Interviewer: What surface of the target does this antibody cover?

Designer: The target is a bacterial ABM domain-containing protein. The antibody's Fv lies across a helical stretch rich in polar and charged side chains and reaches the neighbouring strands.

Interviewer: Here is the target sequence: MNELFIAVGLKAKAGKEDELRRDLSALVEPSRKESGNIRYDLFEDQNEPGRFVLVEEWASIETQTRHHEHGPHIQHFHKNGDRNVEKREFAHILRRVV

And here is the starting Fv: VH: QVQLQESGPGLVKPSETLSLTCTVSGFSVTDYRSHWVRQAPGKGLEWLGVIFYMEPTFYNTPFTSRLTISVDTSKNQFSLKLSSVTAADTAVYYCARLKDLAFDHWGQGTLVTVSS VL: EIVLTQSPDFQSVTPKEKVTITCRASQSVSNLLHWYQQKPDQSPKLLIKHANQLMSGIPSRFSGSGSGTDFTLTINSLEAEDAATYYCQQSYDLRLTFGQGTKLEIK

Co-folded model of the target and the binder:
Amino acid sequence: MNELFIAVGLKAKAGKEDELRRDLSALVEPSRKESGNIRYDLFEDQNEPGRFVLVEEWASIETQTRHHEHGPHIQHFHKNGDRNVEKREFAHILRRVV
Amino acid sequence: QVQLQESGPGLVKPSETLSLTCTVSGFSVTDYRSHWVRQAPGKGLEWLGVIFYMEPTFYNTPFTSRLTISVDTSKNQFSLKLSSVTAADTAVYYCARLKDLAFDHWGQGTLVTVSS
Amino acid sequence: EIVLTQSPDFQSVTPKEKVTITCRASQSVSNLLHWYQQKPDQSPKLLIKHANQLMSGIPSRFSGSGSGTDFTLTINSLEAEDAATYYCQQSYDLRLTFGQGTKLEIK
């Protein structure tokens, strides 16, 4: 099985926490409807508002590539996404251990 | 009109860091994965790694400890740094765009020689 | 790591003949196998993507076939300008790999 697991941490600019939460939230349902998406979950740190974690699982590199190249919701975020992002705290491509 | 252009020093001393930039036009680095590929003189193509906007970088296994790929969306550029170089790192370095999982556009390549 | 093994490594060929180059993958790559042409001192050029999809601007004498582990690039009626090194490449795995290359020369 050639699944992709991705975890990305993003921190909002000071004062833009609500805006980034809305920007990221808008990705969730459209991404979940894409063929080959297994998981697309958005989390926020309970102690630090504006610190988000996105967890993704895709059936293959092909399906995840289609998401980025042809998904209007993700393309829109890519073109506008850094206006409310201070930094990407981490990004990992993962494999399942258990 | 899609173009990629590598730039950077052509000569690097052993143990130092090789640093290259790819300047992209005709598309945005936020739309497609950006890759580095190299070719030692007289040898085949060797994939080095990939960066995509807001996604993890991913490096070929032999390079995970020495390679850094980064992107600057405001300049529409992405970059490569390879630390602790030796003569074995002498190669033509290409930047390339992956679209629909194939490399449809390549830079013209830049030779980097590692020599004292 | 998915290893791609091309055959032959080198072939001296006569114009107008049919040329076949093979690429064998160490595991299935579905149809995510692509072919490139590289002439001396030039960048690689994408000929065929996804095993059999000919790129715009590439002469129809080039064709590709196969799926899974066995792939073939065919040049039907070789021309002198086709003298080059040909590479297969897979993108089924996130870690991309190339075949070792096949050099074609004109007799």

How should I read your answers?

Designer: Every structure and outcome is a computed prediction, with no measurement behind it. H: and L: mark the binder's heavy and light chains, and unprefixed residues belong to the target. Numbering is sequential along each chain. Each step mutates the working design, the best so far, and is compared with it.

Interviewer: Before I order H:Tyr53→Phe with L:Leu94→Met, tell me: do they hurt binding?

Designer: No, they're predicted to be essentially neutral. Without its hydroxyl, the CDR-H2 ring still rests on His78 and also meets Asp82. In CDR-L3, methionine keeps leucine's contacts with Ile61 and Ile93 and adds Leu4. The extra contacts bring no clear gain, so the starting design stays.

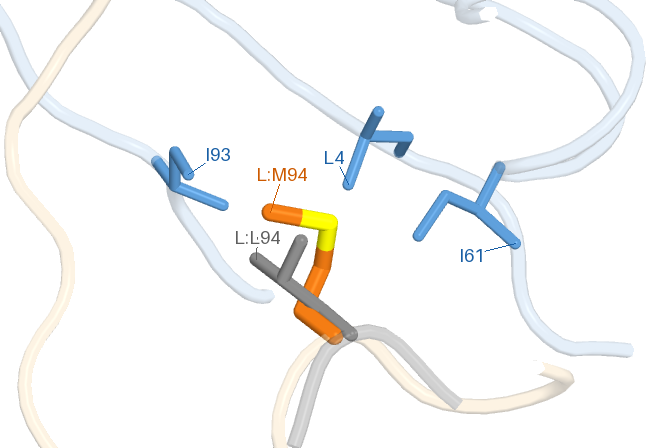
L:Leu94→Met beside Leu4, Ile61 and Ile93, with the old side chain gray, the new one orange and target residues blue. In every panel, a dashed line is a polar contact in that particular model; some don't hold up in repeat predictions, and the text doesn't count them.

Interviewer: What are H:Arg33→Lys and H:Glu55→Asp likely to do to binding?

Designer: They're predicted to enhance it, and both carry forward. Lysine in CDR-H1 keeps arginine's hydrogen bonds to Gln64 and Thr65 and now packs against Thr65. Aspartate in CDR-H2 preserves the bonds to Gln64, His68 and Arg88. Elsewhere, H:Tyr53 reaches Phe77, H:Leu101 leaves Ile61, and a like-charge approach between H:Asp100 and Glu69 disappears. Shorter side chains may let the loops settle better, though neither mutation can take sole credit.

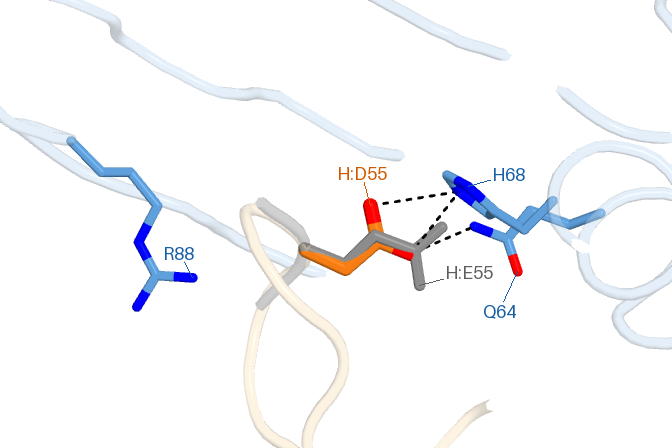
H:Glu55→Asp with target residues Gln64, His68 and Arg88.

Interviewer: Does binding rise after H:Phe52→Val and H:Leu101→Phe?

Designer: No, predicted binding falls sharply. In the working design, H:Phe52 lies against His68 and His78, and H:Leu101 in CDR-H3 against Glu62 and Thr65. The variant cannot be placed reliably, so its contacts are unknown. Shrinking one side chain may leave a gap, while enlarging the other may crowd the helix.

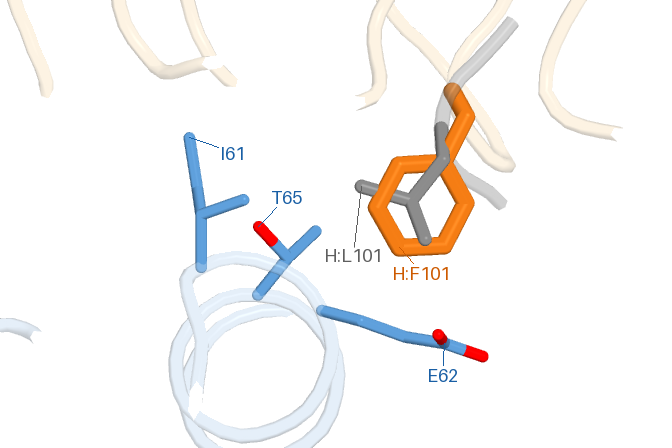
H:Leu101→Phe with target residues Ile61, Glu62 and Thr65.

Interviewer: Does the variant with H:Asp100→Ser and H:Leu101→Trp bind more tightly than the working design?

Designer: No, far less tightly in the prediction, and no trustworthy pose emerges. H:Asp100 bonds to Glu69 through its backbone, which serine could in principle do too. That casts suspicion on fitting tryptophan into leucine's place against Glu62 and Thr65, but only by inference.

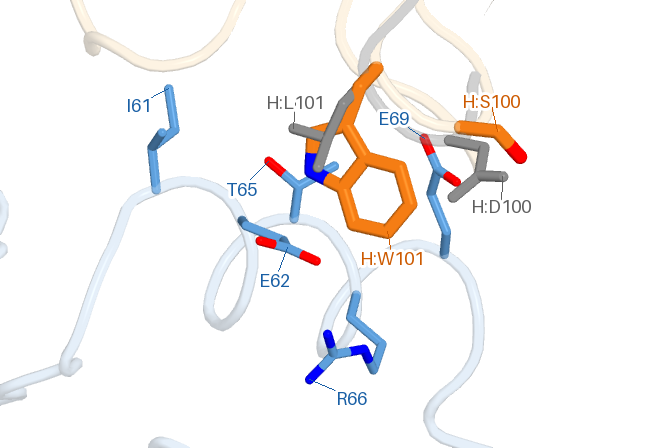
H:Leu101→Trp and H:Asp100→Ser near Glu62, Thr65 and Glu69.

Interviewer: Would H:Val29→Ile, H:Pro56→Leu and L:Leu32→Arg together hurt binding?

Designer: No, they're predicted to help, and all three join the working design. Arginine in CDR-L1 turns simple packing against Glu62 into a salt bridge, although it approaches the positive Arg66. H:Leu56 covers the same strand patch as proline: Ile6, Ala91, His92 and Ile93. H:Ile29, like valine, makes no lasting target contact, but its neighbour H:Thr30 gains a backbone bond to His68. H:Phe52 shifts from His68 and His78 to Ile61 and Gln64. The contributions can't be separated.

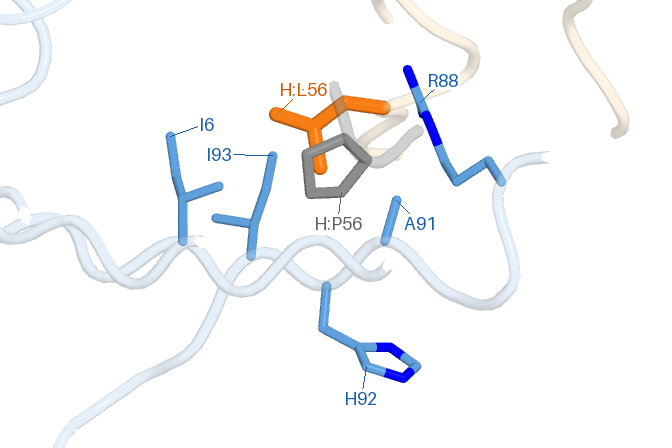
H:Pro56→Leu beside Ile6, Ala91, His92 and Ile93.

Interviewer: What should I expect from H:Tyr53→Asn with H:Leu56→Met?

Designer: Much weaker predicted binding. Methionine keeps leucine's strand contacts, whereas asparagine trades ring packing on His78 for a hydrogen bond to His68. H:Phe52 also loses Ile61 and Gln64. H:Asp55 gains a salt bridge to Arg88, but the new polar contacts apparently cannot replace the lost packing.

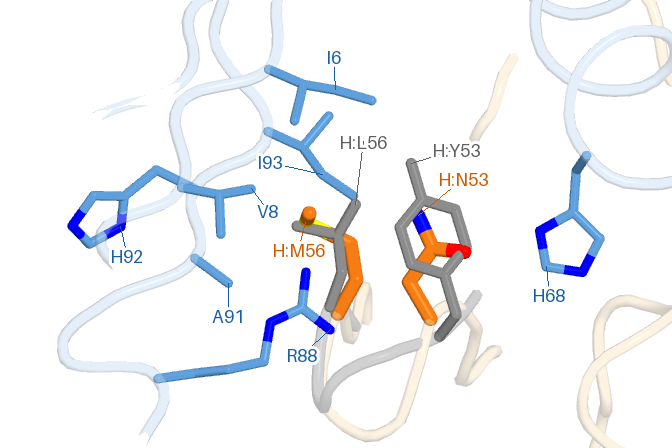
H:Leu56→Met and H:Tyr53→Asn with Ile6, His68, Arg88 and Ile93.

Interviewer: Tell me whether binding rises after H:Met54→Phe and H:Asp100→Glu.

Designer: No, computed binding stays about flat, so neither is kept. In CDR-H2, methionine touches Leu10, Phe77 and Arg88, while phenylalanine reaches a largely hydrophobic cluster of Val8, Leu10, Leu54, Phe77 and His78. Glutamate retains the backbone bond to Glu69. The contacts don't explain why the broader packing yields nothing here.

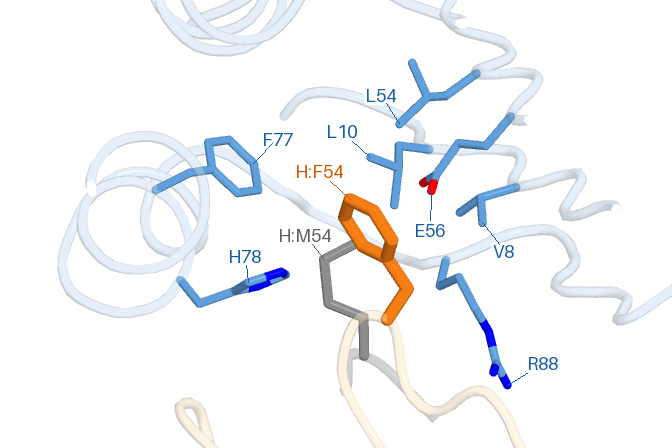
H:Met54→Phe among Val8, Leu10, Leu54, Phe77 and His78.

Interviewer: Does pairing H:Met54→Phe with L:Arg32→Tyr give tighter binding than the working design?

Designer: Yes, tighter as modelled, and both are kept. Phenylalanine occupies the same cluster and adds a backbone bond to Arg88. Tyrosine packs against Glu62, giving up the salt bridge but removing the positive charge near Arg66. H:Tyr32 and H:Phe52 gain contacts with His68, and H:Tyr53 bonds to Gln64. Since phenylalanine brings no gain in the previous pairing, its partner mutation seems to matter.

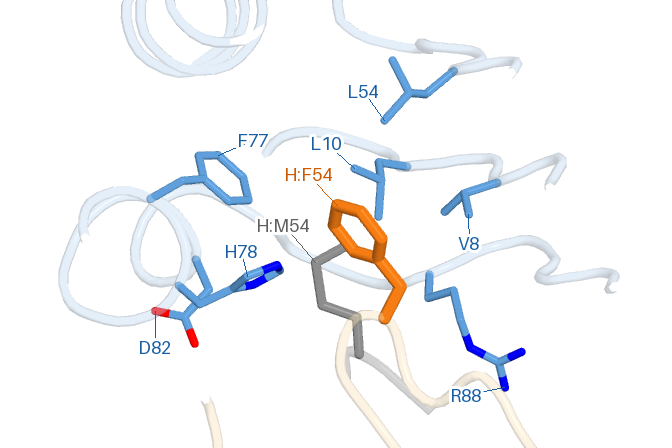
H:Met54→Phe with Val8, Leu10, Leu54, Phe77 and Arg88.

Interviewer: Before H:Tyr32→Phe and H:Asp55→Glu go on the order sheet, do they cost any binding?

Designer: No, the prediction is about level, and the working design stands. The CDR-H1 ring still lies against Glu69 with its backbone bonded to His68, so the hydroxyl looks dispensable. Glutamate stays against Arg88, with a backbone bond replacing the salt bridge, while H:Tyr53 picks up Glu56 and His67.

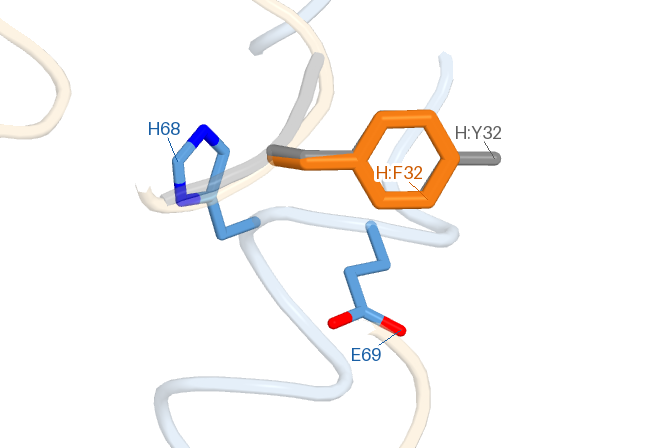
H:Tyr32→Phe beside target residues His68 and Glu69.

Interviewer: What's the likely effect of H:Asp55→Trp, H:Leu98→Asn and H:Leu101→Tyr?

Designer: They're expected to diminish binding. Tryptophan touches Leu10, Asp82 and Arg88 but forfeits the salt bridge, and H:Phe54 loses its backbone bond to Arg88. H:Asn98 only grazes Glu69, as leucine does. Tyrosine keeps the packing on Glu62 and Thr65 and bonds to the backbone of Glu62. The disturbance around Arg88 may outweigh those additions.

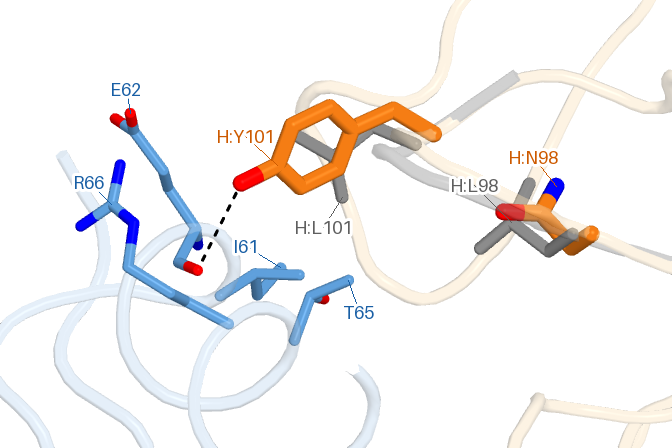
H:Leu101→Tyr and H:Leu98→Asn with Ile61, Glu62, Thr65 and Arg66.

Interviewer: Does binding go up with H:Lys33→Gln and H:Tyr53→Asn?

Designer: No, it drops steeply in the prediction. Glutamine holds the bond to Thr65 but loses Gln64. Asparagine bonds to Gln64 and His68, yet gives up tyrosine's packing against His68, Ile74 and His78. Both steps with this asparagine fare badly, suggesting that the ring matters, although neither isolates it.

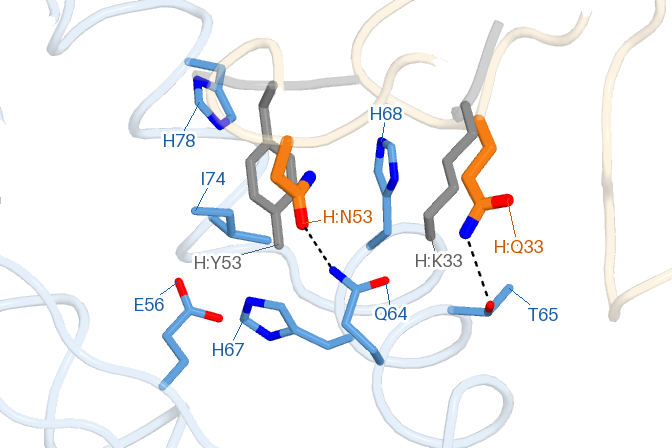
H:Tyr53→Asn and H:Lys33→Gln near Gln64, Thr65, His68, Ile74 and His78.

Interviewer: With H:Thr30→Ser, H:Phe54→Met and H:Asp55→Gly, does the antibody hold on more tightly?

Designer: No, less tightly as computed. Serine preserves threonine's contacts with His68 and His78. Methionine stays in the hydrophobic cluster but misses His78, and glycine offers Arg88 only a backbone bond. The salt bridge from H:Asp31 to Lys79 also goes, so lost charge pairing plausibly contributes.

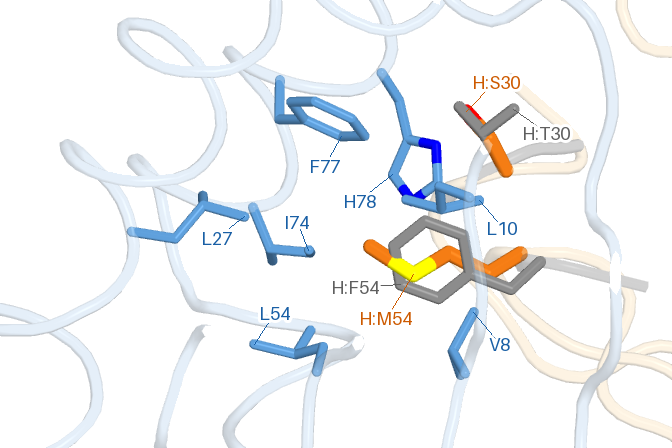
H:Phe54→Met and H:Thr30→Ser with Val8, Leu10, Phe77 and His78.

Interviewer: If I order H:Asp31→Val with H:Phe52→Thr, does binding suffer?

Designer: Yes, it's predicted to suffer greatly. Valine in CDR-H1 keeps Gln75 and touches Glu69, but cannot pair with Lys79. Threonine makes no consistent contact where phenylalanine spans His68 and Ile93. The backbone bonds from H:Thr30 and H:Tyr32 to His68 vanish too, suggesting that the loop's seating is disturbed.

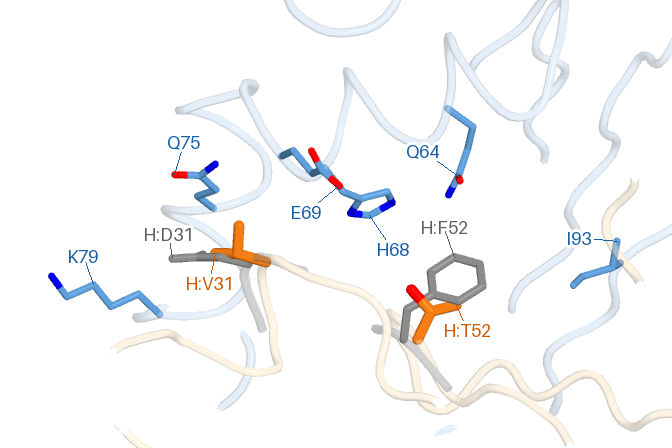
H:Asp31→Val and H:Phe52→Thr with His68, Glu69, Gln75, Lys79 and Ile93.

Interviewer: What are H:Tyr53→Trp and H:Asp55→Ser likely to do?

Designer: Weaken binding, according to the prediction. Tryptophan keeps Ile74 and His78 and adds Phe77, but loses His68 and the hydrogen bond to Gln64. Serine merely brushes Arg88, where aspartate forms a salt bridge. Either loss could be responsible.

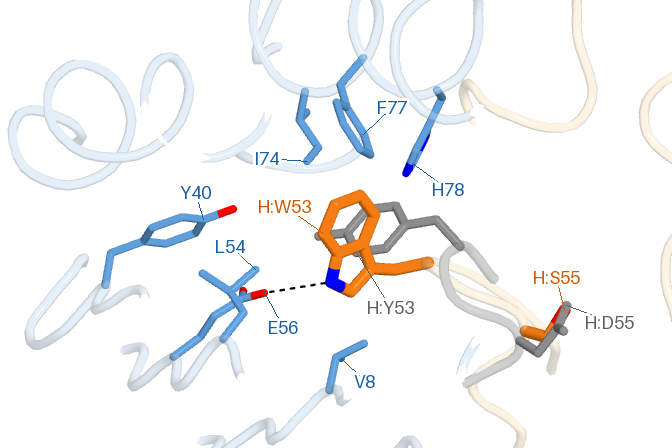
H:Tyr53→Trp and H:Asp55→Ser with Ile74, Phe77 and His78.

Interviewer: Does binding rise after H:Phe54→Glu and H:Lys99→Glu?

Designer: No, modelled binding falls a long way, and the variant has no dependable pose. Glutamate would put a charge where phenylalanine sits among Val8, Leu10, Leu54 and Phe77, which is usually costly. H:Lys99 in CDR-H3 hardly reaches Glu69, but reversing its charge could add repulsion.

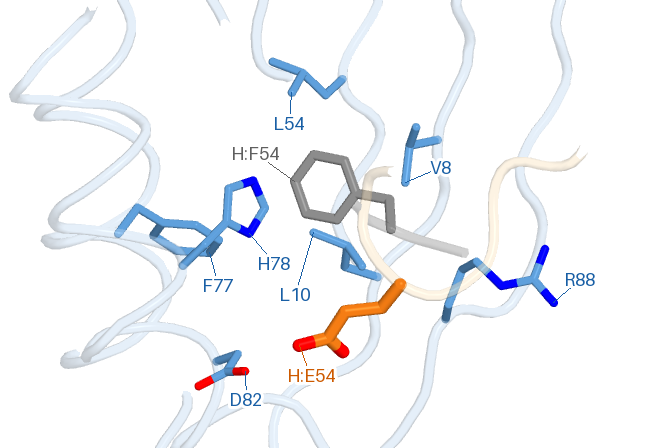
H:Phe54→Glu, laid onto the working design's pose, among Val8, Leu10, Leu54 and Phe77.

Interviewer: Is the variant with H:Thr30→Ser and H:Leu56→Thr a tighter binder than the working design?

Designer: No, it's predicted to be about as tight, and isn't adopted. Serine keeps the backbone bond to His68 but lets go of His78. Threonine holds Ala91 and Ile93 while losing Ile6 and His92. These positions seem tolerant, though new contacts from H:Tyr53 to Glu56 and His67 may compensate.

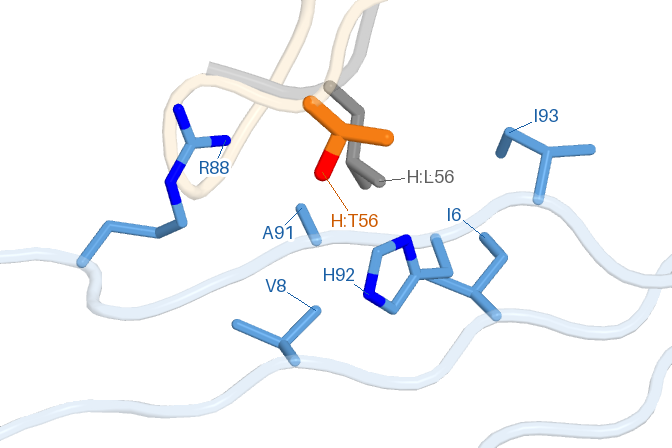
H:Leu56→Thr beside Ile6, Ala91, His92 and Ile93.

Interviewer: Would H:Phe54→Asp with H:Thr57→Ser harm binding?

Designer: Yes, predicted binding suffers. Aspartate forms a salt bridge with Arg88 but abandons the hydrophobic cluster, and nearby contacts with His68 are lost. Threonine and serine alike only skim Ile93. The new charge pair appears to be a poor trade for nonpolar packing.

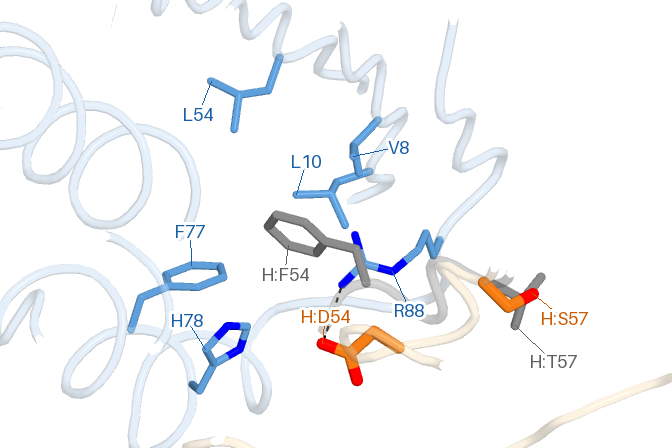
H:Phe54→Asp and H:Thr57→Ser with Val8, Leu10, Phe77 and Arg88.

Interviewer: Which design comes out best overall?

Designer: The one from step eight, predicted to bind far better than the start, with a confidently modelled interface. Relative to the start, it carries H:Val29→Ile, H:Arg33→Lys, H:Met54→Phe, H:Glu55→Asp, H:Pro56→Leu and L:Leu32→Tyr.

Its sequence is: VH: QVQLQESGPGLVKPSETLSLTCTVSGFSITDYKSHWVRQAPGKGLEWLGVIFYFDLTFYNTPFTSRLTISVDTSKNQFSLKLSSVTAADTAVYYCARLKDLAFDHWGQGTLVTVSS VL: EIVLTQSPDFQSVTPKEKVTITCRASQSVSNYLHWYQQKPDQSPKLLIKHANQLMSGIPSRFSGSGSGTDFTLTINSLEAEDAATYYCQQSYDLRLTFGQGTKLEIK

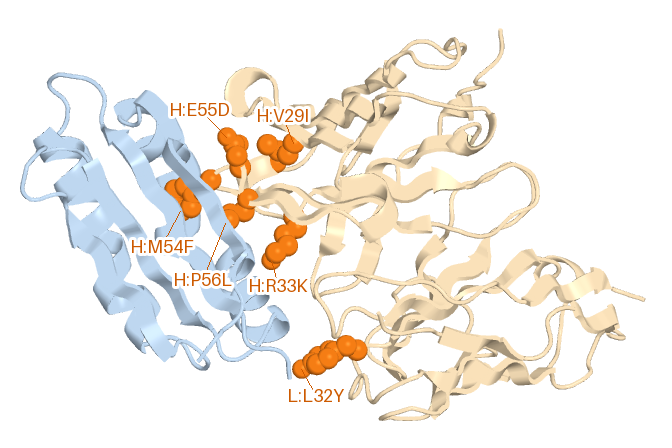
The whole final complex, with the target pale blue, the binder pale orange and side chains that differ from the start as orange spheres.

Interviewer: So what does this target want from a binder?

Designer: The predictions favor an aromatic core in CDR-H2: H:Phe52 against His68 and Ile93, H:Tyr53 against His68, Ile74 and His78, and H:Phe54 among Val8, Leu10, Leu54 and Phe77. Around it they favor matched polar partners, with H:Lys33 bonding to Gln64 and Thr65, H:Asp31 pairing with Lys79, and either acidic residue at H:55 facing Arg88. Uncharged packing completes the site, with H:Leu56 on the strands and H:Leu101 and L:Tyr32 against Glu62.

They disfavor an acid at H:54, small replacements for the rings at H:52 and H:53, loss of the acids at H:31 and H:55, and aromatic bulk at H:101. Modest changes at H:30, H:32, H:56 and L:94 appear tolerated. Because every step combines mutations, each of these preferences remains an inference.